Student: The target is an ArsR/SmtB family metalloregulatory transcription factor from Glutamicibacter: MSTLAPVSHAATLARIGHALSDATRVGILLALREKPAFPSDLADELNVSRQVMSNQLACLRGCGLVEAEPEGRRSRYRIGNEHLAAALDELAKVALHPSKDCCEGPACTC

The starting minibinder is: SNKYKLSKKQRKEARKRLRKVFKHLAKLLGDDDLSEAVEEKFVRQVSDFVDRNPAKLAALAKKAKKKKKKS

This is the structural model for those sequences.
């Protein structure tokens, strides 16, 4: 299923939509929005194996969502674009509790 | 049963925010002329994921640490 990155922006957005439809990848992006990090630190933070983290970071890098900066024998990953950072800020608001205190109104069905 | 099912208002709000996500990603790609059909496909795909995983996404957002905002 994985292919070379397409050149059309519509196809690229479809790939990004797919990337954002995974809890681990969203977690990685939100963590990197806070600060750059090494894969091992991300794996520990998100409670996944280093192999899973390596595979997910490769996916995100292939989609253009993260950048890897060499630092010695390791690479530090980061969100390097202000538009992506803004997108992640909005996504975090979607990812919060379904309805903070939703049981306060007469239309609430919690 | 589905204890974390989003209400109609919550889904509408989520889709509204996902359209903002899409607009920022369009700017990332440098393309303000992407069609409404492309936008709606993106919003539907991610919205369906959010609708199926609301508690898991909320936990991930908490783990990433909220930014402290002073006002």
């Amino acid at each position: 299923m994985s292919t070379l990155a397409p050149v059309s922006h519509a196809a690229t957005l479809a790939r990004i939509g797919h990337a954002l439809s995974d809890a681990t990848r969203v977690g990685i992006l939100l963590a990197l929005r806070e600060k750059p990090a090494f894969p091992s630190d991300l794996a520990d933070e998100l409670n996944v194996s280093r192999q899973v983290m390596s595979n997910q970071l490769a996916c995100l890098r292939g989609c253009g969502l993260v950048e890897a900066e060499p630092e010695g024998r390791r690479s530090r990953y980061r969100i390097g674009n202000e538009h992506l950072a803004a997108a992640l800020d909005e996504l975090a608001k979607v990812a919060l509790h379904p309805s903070k205190d939703c049981c306060e109104g007469p239309a609430c069905t919690c | 049963s589905n204890k974390y099912k989003l209400s109609k208002k919550q889904r509408k709000e989520a889709r509204k925010r996902l359209r903002k996500v899409f607009k920022h990603l369009a700017k990332l790609l440098g393309d303000d002329d992407l069609s409404e059909a492309v936008e709606e496909k993106f919003v539907r795909q991610v919205s369906d994921f959010v609708d199926r995983n609301p508690a898991k996404l909320a936990a991930l957002a908490k783990k990433a640490k909220k930014k402290k905002k002073k006002s």

How does it sit?

Tutor: Every structure and binding outcome here is computed, not measured. The binder's first helix lies against target Leu13, Ala87, Glu90 and Val94, its second crosses target Gly17 and Leu20, and its third reaches target Val26, Leu30 and Leu96. This is our initial working design.

Student: What if binder Phe22 goes to Leu, Asp31 to Ala, Lys56 to Ile and Lys62 to Leu?

Tutor: Phe22 touches target Leu13, loop residue Asp31 hydrogen-bonds to target His9, Lys56 meets target Ala23, and Lys62 has no steady partner. The combination is predicted to diminish binding sharply. No reliable complex emerges, so the cause is unclear.

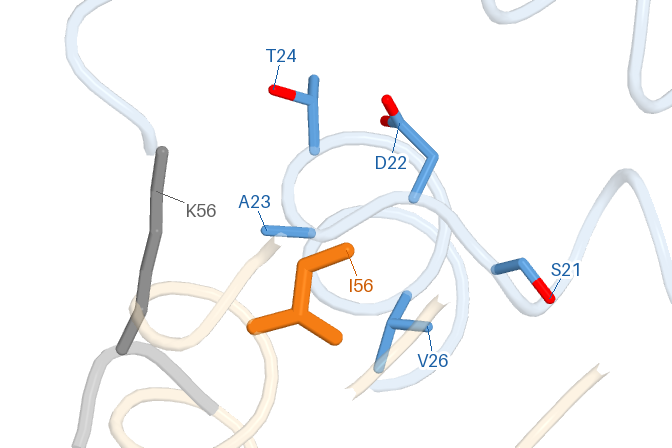
Lys56 to Ile, overlaid on the earlier pose near target Asp22 and Ala23, with the old side chain gray, the new orange and target residues blue. These views use one predicted model apiece and draw its polar contacts as dashes; the text goes by what most predictions agree on, which may be fewer bonds.

Student: And Tyr4 to Glu with Asp31 to Tyr?

Tutor: Of these loop residues, only Asp31 steadily touches the target. Predicted binding diminishes greatly, with no convincing placement. Losing aspartate's bond to target His9 may contribute.

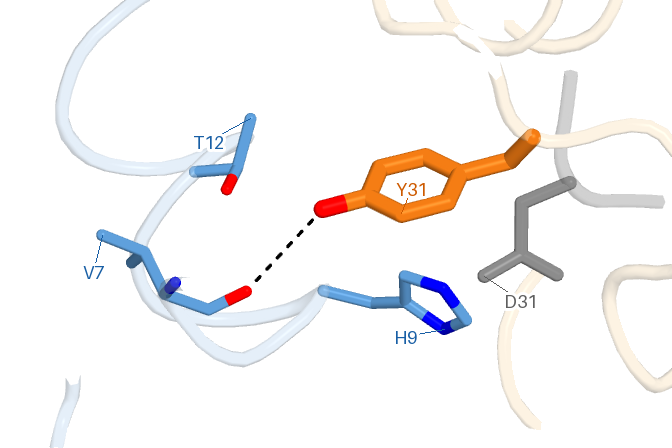
Asp31 to Tyr beside target His9 and Thr12.

Student: What about Leu6 to Met, Arg17 to Phe, Leu34 to Tyr and Lys63 to Arg?

Tutor: The originals respectively meet target Pro98, Glu90, Leu13 and Glu45's backbone. This design is predicted to diminish binding severely and finds no dependable fit. Phenylalanine cannot keep arginine's salt bridge, one possible cause.

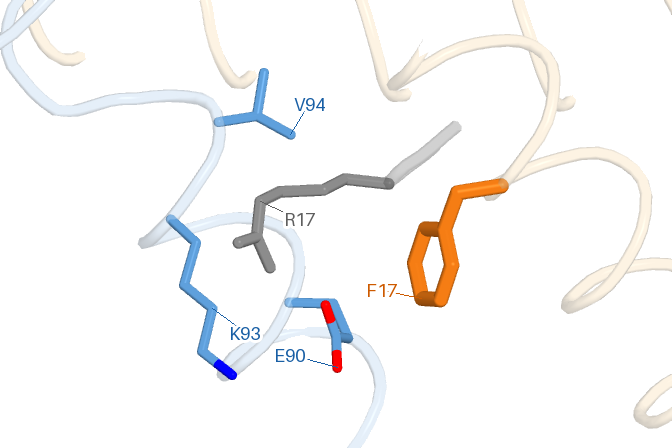
Arg17 to Phe, overlaid near target Glu90, Lys93 and Val94.

Student: Val50 to Trp, Pro54 to Tyr, Ala58 to Leu and Leu60 to Phe?

Tutor: These start against target Val94, Pro98, Ala95 and Gly27, respectively. Binding is predicted to diminish. Trp50 adds contacts with target Val26 and Leu91, but the hydrogen bonds from binder positions 58 and 63 disappear, perhaps because the bulk displaces the third helix.

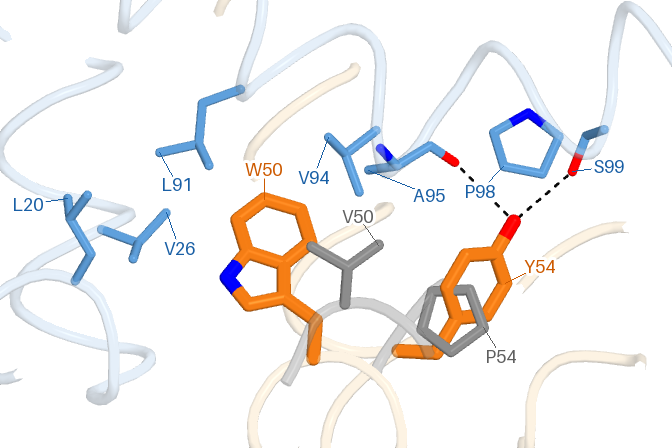
Val50 to Trp and Pro54 to Tyr near target Val94, Ala95 and Pro98.

Student: How about Val46 to Leu with Leu57 to Trp?

Tutor: Val46 rests on target Gly17, Leu57 on target Val26 and Ala95. Predicted binding is essentially unchanged, so the working design stays. Leu46 reaches target Leu20 and Trp57 hydrogen-bonds to target Val94's backbone, but binder Ala58 loses its backbone bond, possibly offsetting the gains.

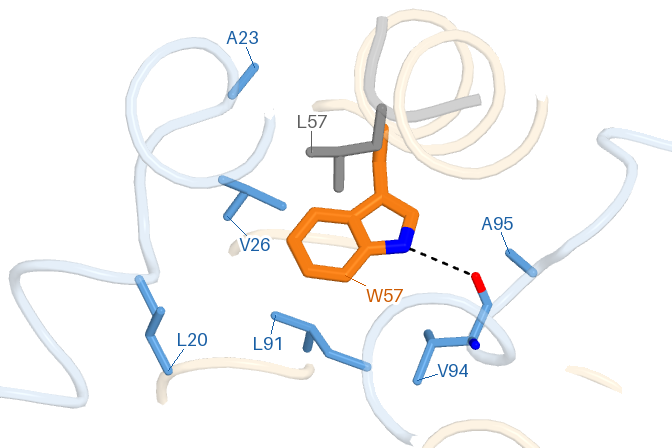
Leu57 to Trp near target Val26, Leu91 and Val94.

Student: Val21 to Met and Leu28 to Met?

Tutor: On the first helix, Val21 touches target Glu90 and Leu91, and Leu28 target Asn81. The pair is predicted to boost binding and joins the working design. Met21 contacts target Leu20, Ala87 and Leu91, while Met28 adds target Leu84. Long, flexible methionines probably reach these nonpolar surfaces more easily, though neither earns credit alone.

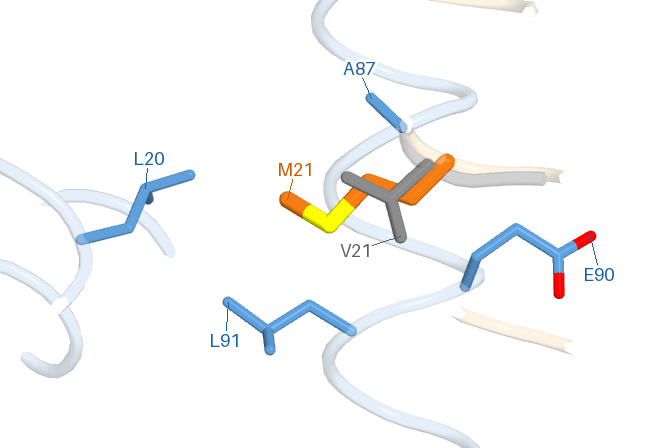
Val21 to Met near target Leu20, Ala87 and Leu91.

Student: What of Gln10 to Asp, Ala14 to Tyr, Asp31 to Leu and Ala61 to Pro?

Tutor: Gln10 meets target Ser99, Ala14 grazes target Val94, Asp31 holds target His9, and Ala61 touches target Leu96. These substitutions are predicted to diminish binding heavily, leaving no trustworthy arrangement. Proline may disrupt the third helix, and leucine's side chain cannot hydrogen-bond.

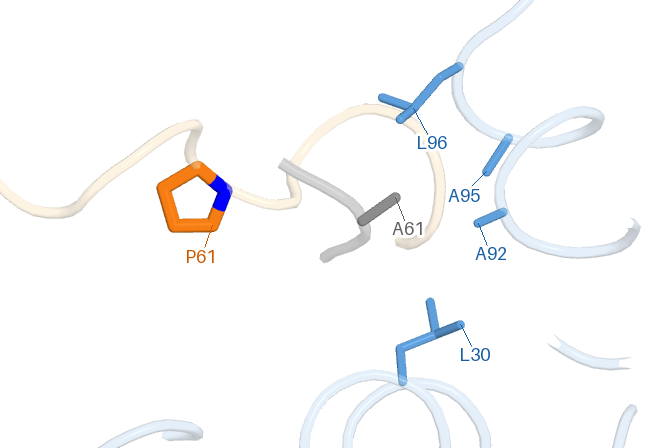
Ala61 to Pro, overlaid near target Ala95 and Leu96.

Student: Met21 to Asn with Ala58 to Trp?

Tutor: Met21 lies against target Leu20 and Leu91, while Ala58 now only brushes target Ala95 and Leu96. Predicted binding diminishes steeply, and the binder's position becomes uncertain. Short, polar asparagine probably suits those leucines poorly, though tryptophan could also crowd the interface.

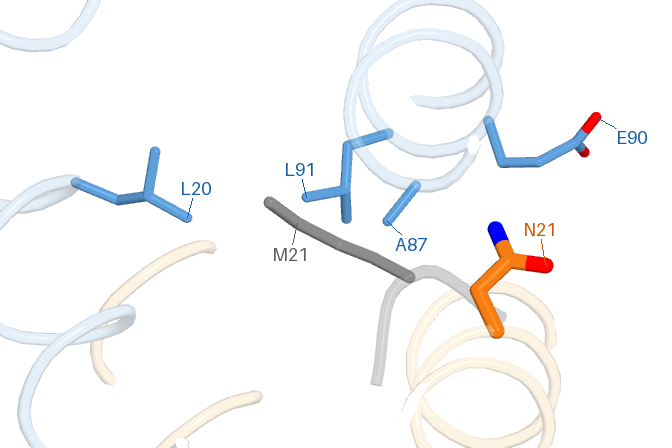
Met21 to Asn near target Leu20 and Leu91.

Student: And Glu13 to Asn with Phe42 to Tyr?

Tutor: Glu13 touches target His97, and Phe42 covers target Gly17 and Leu20. The pair is predicted to diminish binding greatly. Asn13 loses contact, Tyr42 shifts from target Leu20 toward target Ala14, and binder Asp31 releases target His9. The added hydroxyl may fit this close packing badly.

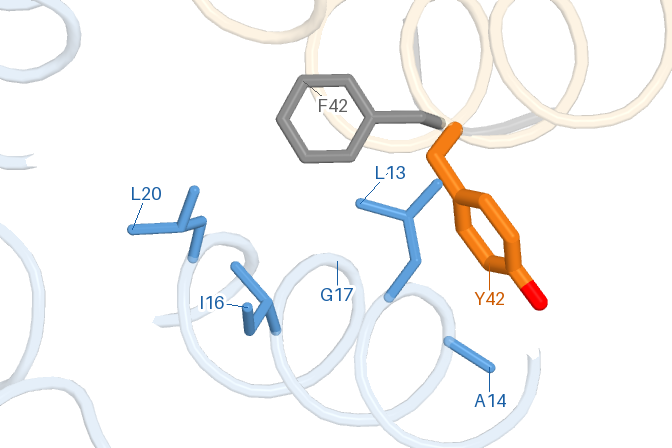
Phe42 to Tyr near target Ala14, Gly17 and Leu20.

Student: Arg17 to Glu and Phe49 to Tyr?

Tutor: Arg17 pairs with target Glu90, and Phe49 spans target Ser21 through Ala23. Binding is predicted to diminish sharply, without a credible complex. Replacing a salt bridge with two negative charges is a plausible reason.

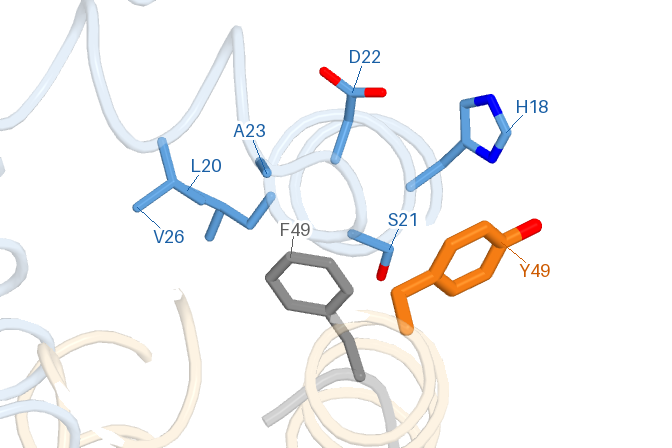
Phe49 to Tyr, overlaid near target Ser21, Asp22 and Ala23.

Student: What follows Phe22 to Met, Leu34 to Tyr, Leu57 to Phe and Lys68 to Leu?

Tutor: Phe22 and Leu34 share target Leu13, Leu57 meets target Val26, and Lys68 skims target Glu34. Modelled binding diminishes severely. Met22 keeps its partner and Phe57 adds target Leu91 and Val94, but Tyr34 has no steady contact, which may outweigh those gains.

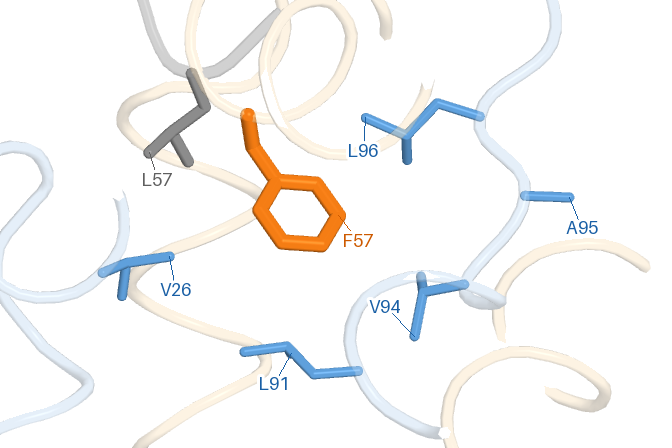
Leu57 to Phe near target Val26, Leu91 and Val94.

Student: Phe22 to Pro with Phe49 to Ile?

Tutor: These rings cover target Leu13 and Ser21 through Ala23, respectively. Replacing them is predicted to diminish binding drastically. No reliable fit remains, perhaps because proline distorts the first helix.

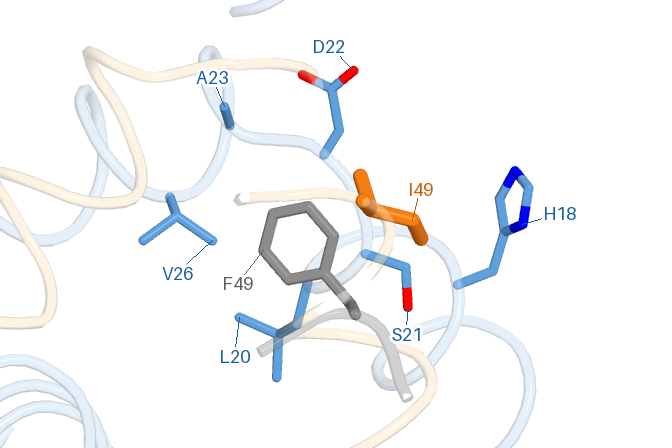
Phe49 to Ile, overlaid near target Ser21 and Ala23.

Student: And Phe22 to His with Lys56 to Asn?

Tutor: Their partners are target Leu13 and Ala23, respectively. This design is predicted to diminish binding. His22 retains its contact, though a more polar ring probably suits leucine less, and Asn56 scarcely reaches the alanine.

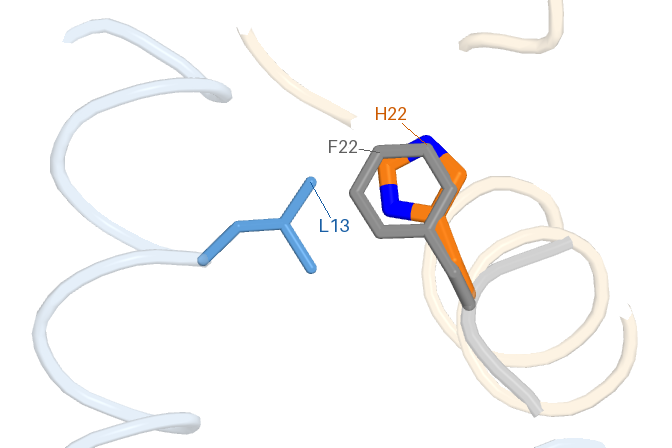
Phe22 to His beside target Leu13.

Student: Lys20 to Leu, Leu25 to Lys, Gln45 to Asp and Ala61 to Gln?

Tutor: In order, they touch target Glu90, Leu13, Gly17 and Leu96. Expected binding diminishes greatly, with no settled placement. Lys25 may put a charge against nonpolar target Leu13 and Ala87.

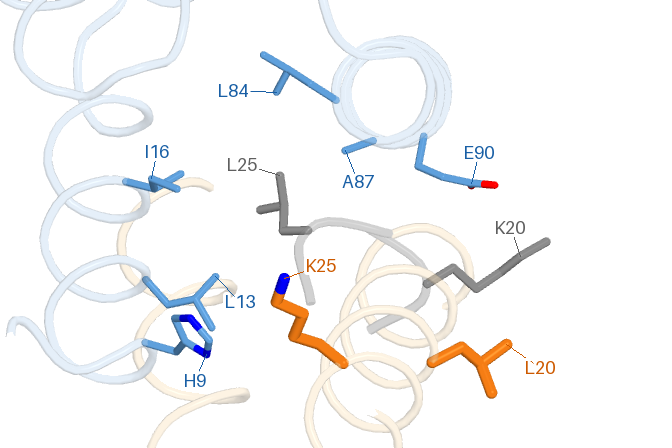
Leu25 to Lys and Lys20 to Leu, overlaid near target Leu13, Ala87 and Glu90.

Student: How about Gln45 to Arg, Lys56 to Arg, Ala64 to Leu and Ser71 to Gln?

Tutor: The first three meet target Gly17, Ala23 and Leu30, respectively, and Ser71 has no steady partner. Binding gets a predicted boost, and all four enter the working design. Arg45 adds target His18, and Leu64 adds target Ala31 and Leu96, while Arg56 and Gln71 make little or no contact. Broader packing probably helps, but no substitution is isolated.

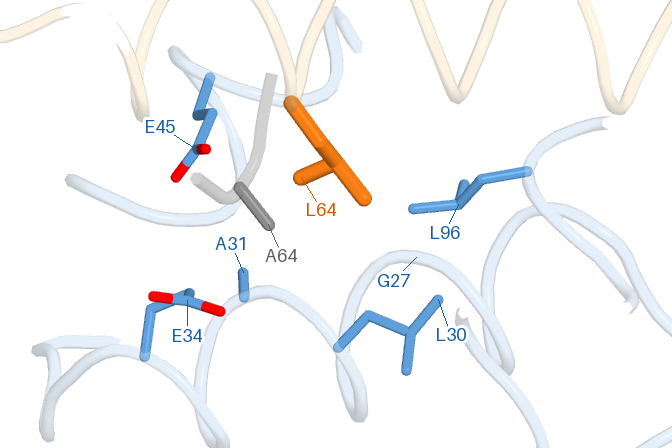
Ala64 to Leu near target Leu30, Ala31 and Leu96.

Student: Arg17 to Gly, Leu29 to Trp, Val38 to Leu and Lys68 to Arg?

Tutor: Arg17 bridges to target Glu90, Leu29 touches target His9, Thr12 and Leu13, Val38 meets target Ala10, and Lys68 lacks a steady partner. The set is predicted to diminish binding sharply. Trp29 and Leu38 keep those contacts, and Arg68 gains salt bridges to target Glu34 and Asp89. Losing the Arg17 bridge and binder Asp31's hydrogen bond may matter more.

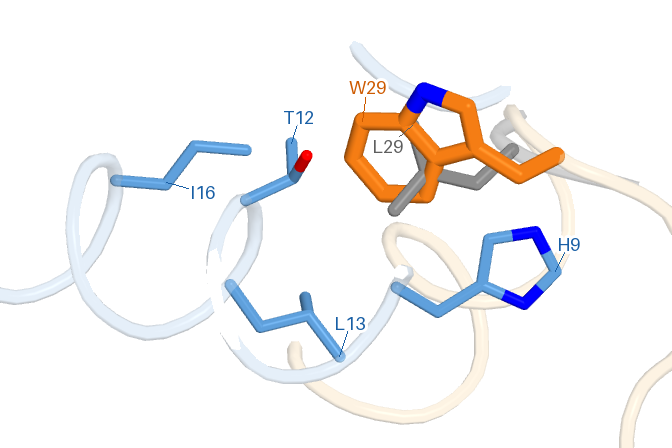
Leu29 to Trp near target His9, Thr12 and Leu13.

Student: Which design comes out best?

Tutor: The one carrying Met21, Met28, Arg45, Arg56, Leu64 and Gln71, together predicted to boost binding greatly over the start: SNKYKLSKKQRKEARKRLRKMFKHLAKMLGDDDLSEAVEEKFVRRVSDFVDRNPARLAALAKKLKKKKKKQ

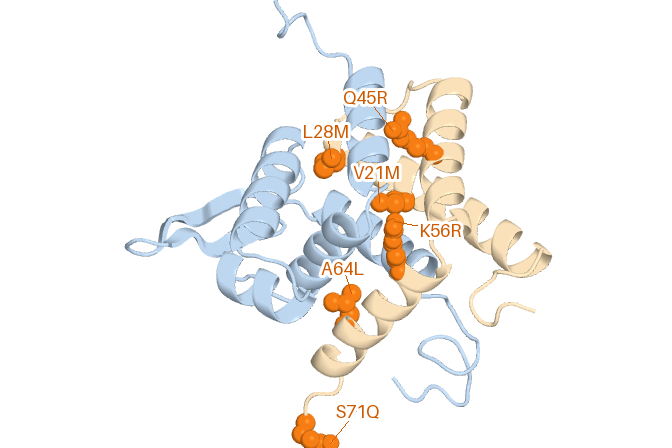
The final complex, target pale blue and binder pale orange, with side chains that differ from the start as orange spheres.

Student: So what does this target want?

Tutor: Substitutions come in groups, so individual roles are inferred. The predictions favor flexible nonpolar side chains at binder positions 21 and 28, reaching target Leu20, Leu84 and Leu91, plus Leu64 against target Leu30 and Leu96, and a long Arg45 by target His18. They favor keeping the binder's hydrophobic Phe22, Leu25, Leu34, Phe42 and Phe49, along with Arg17 for target Glu90 and Asp31 for target His9. They disfavor prolines within helices, polar groups on nonpolar patches, and bulky aromatics that add contacts at the expense of existing ones.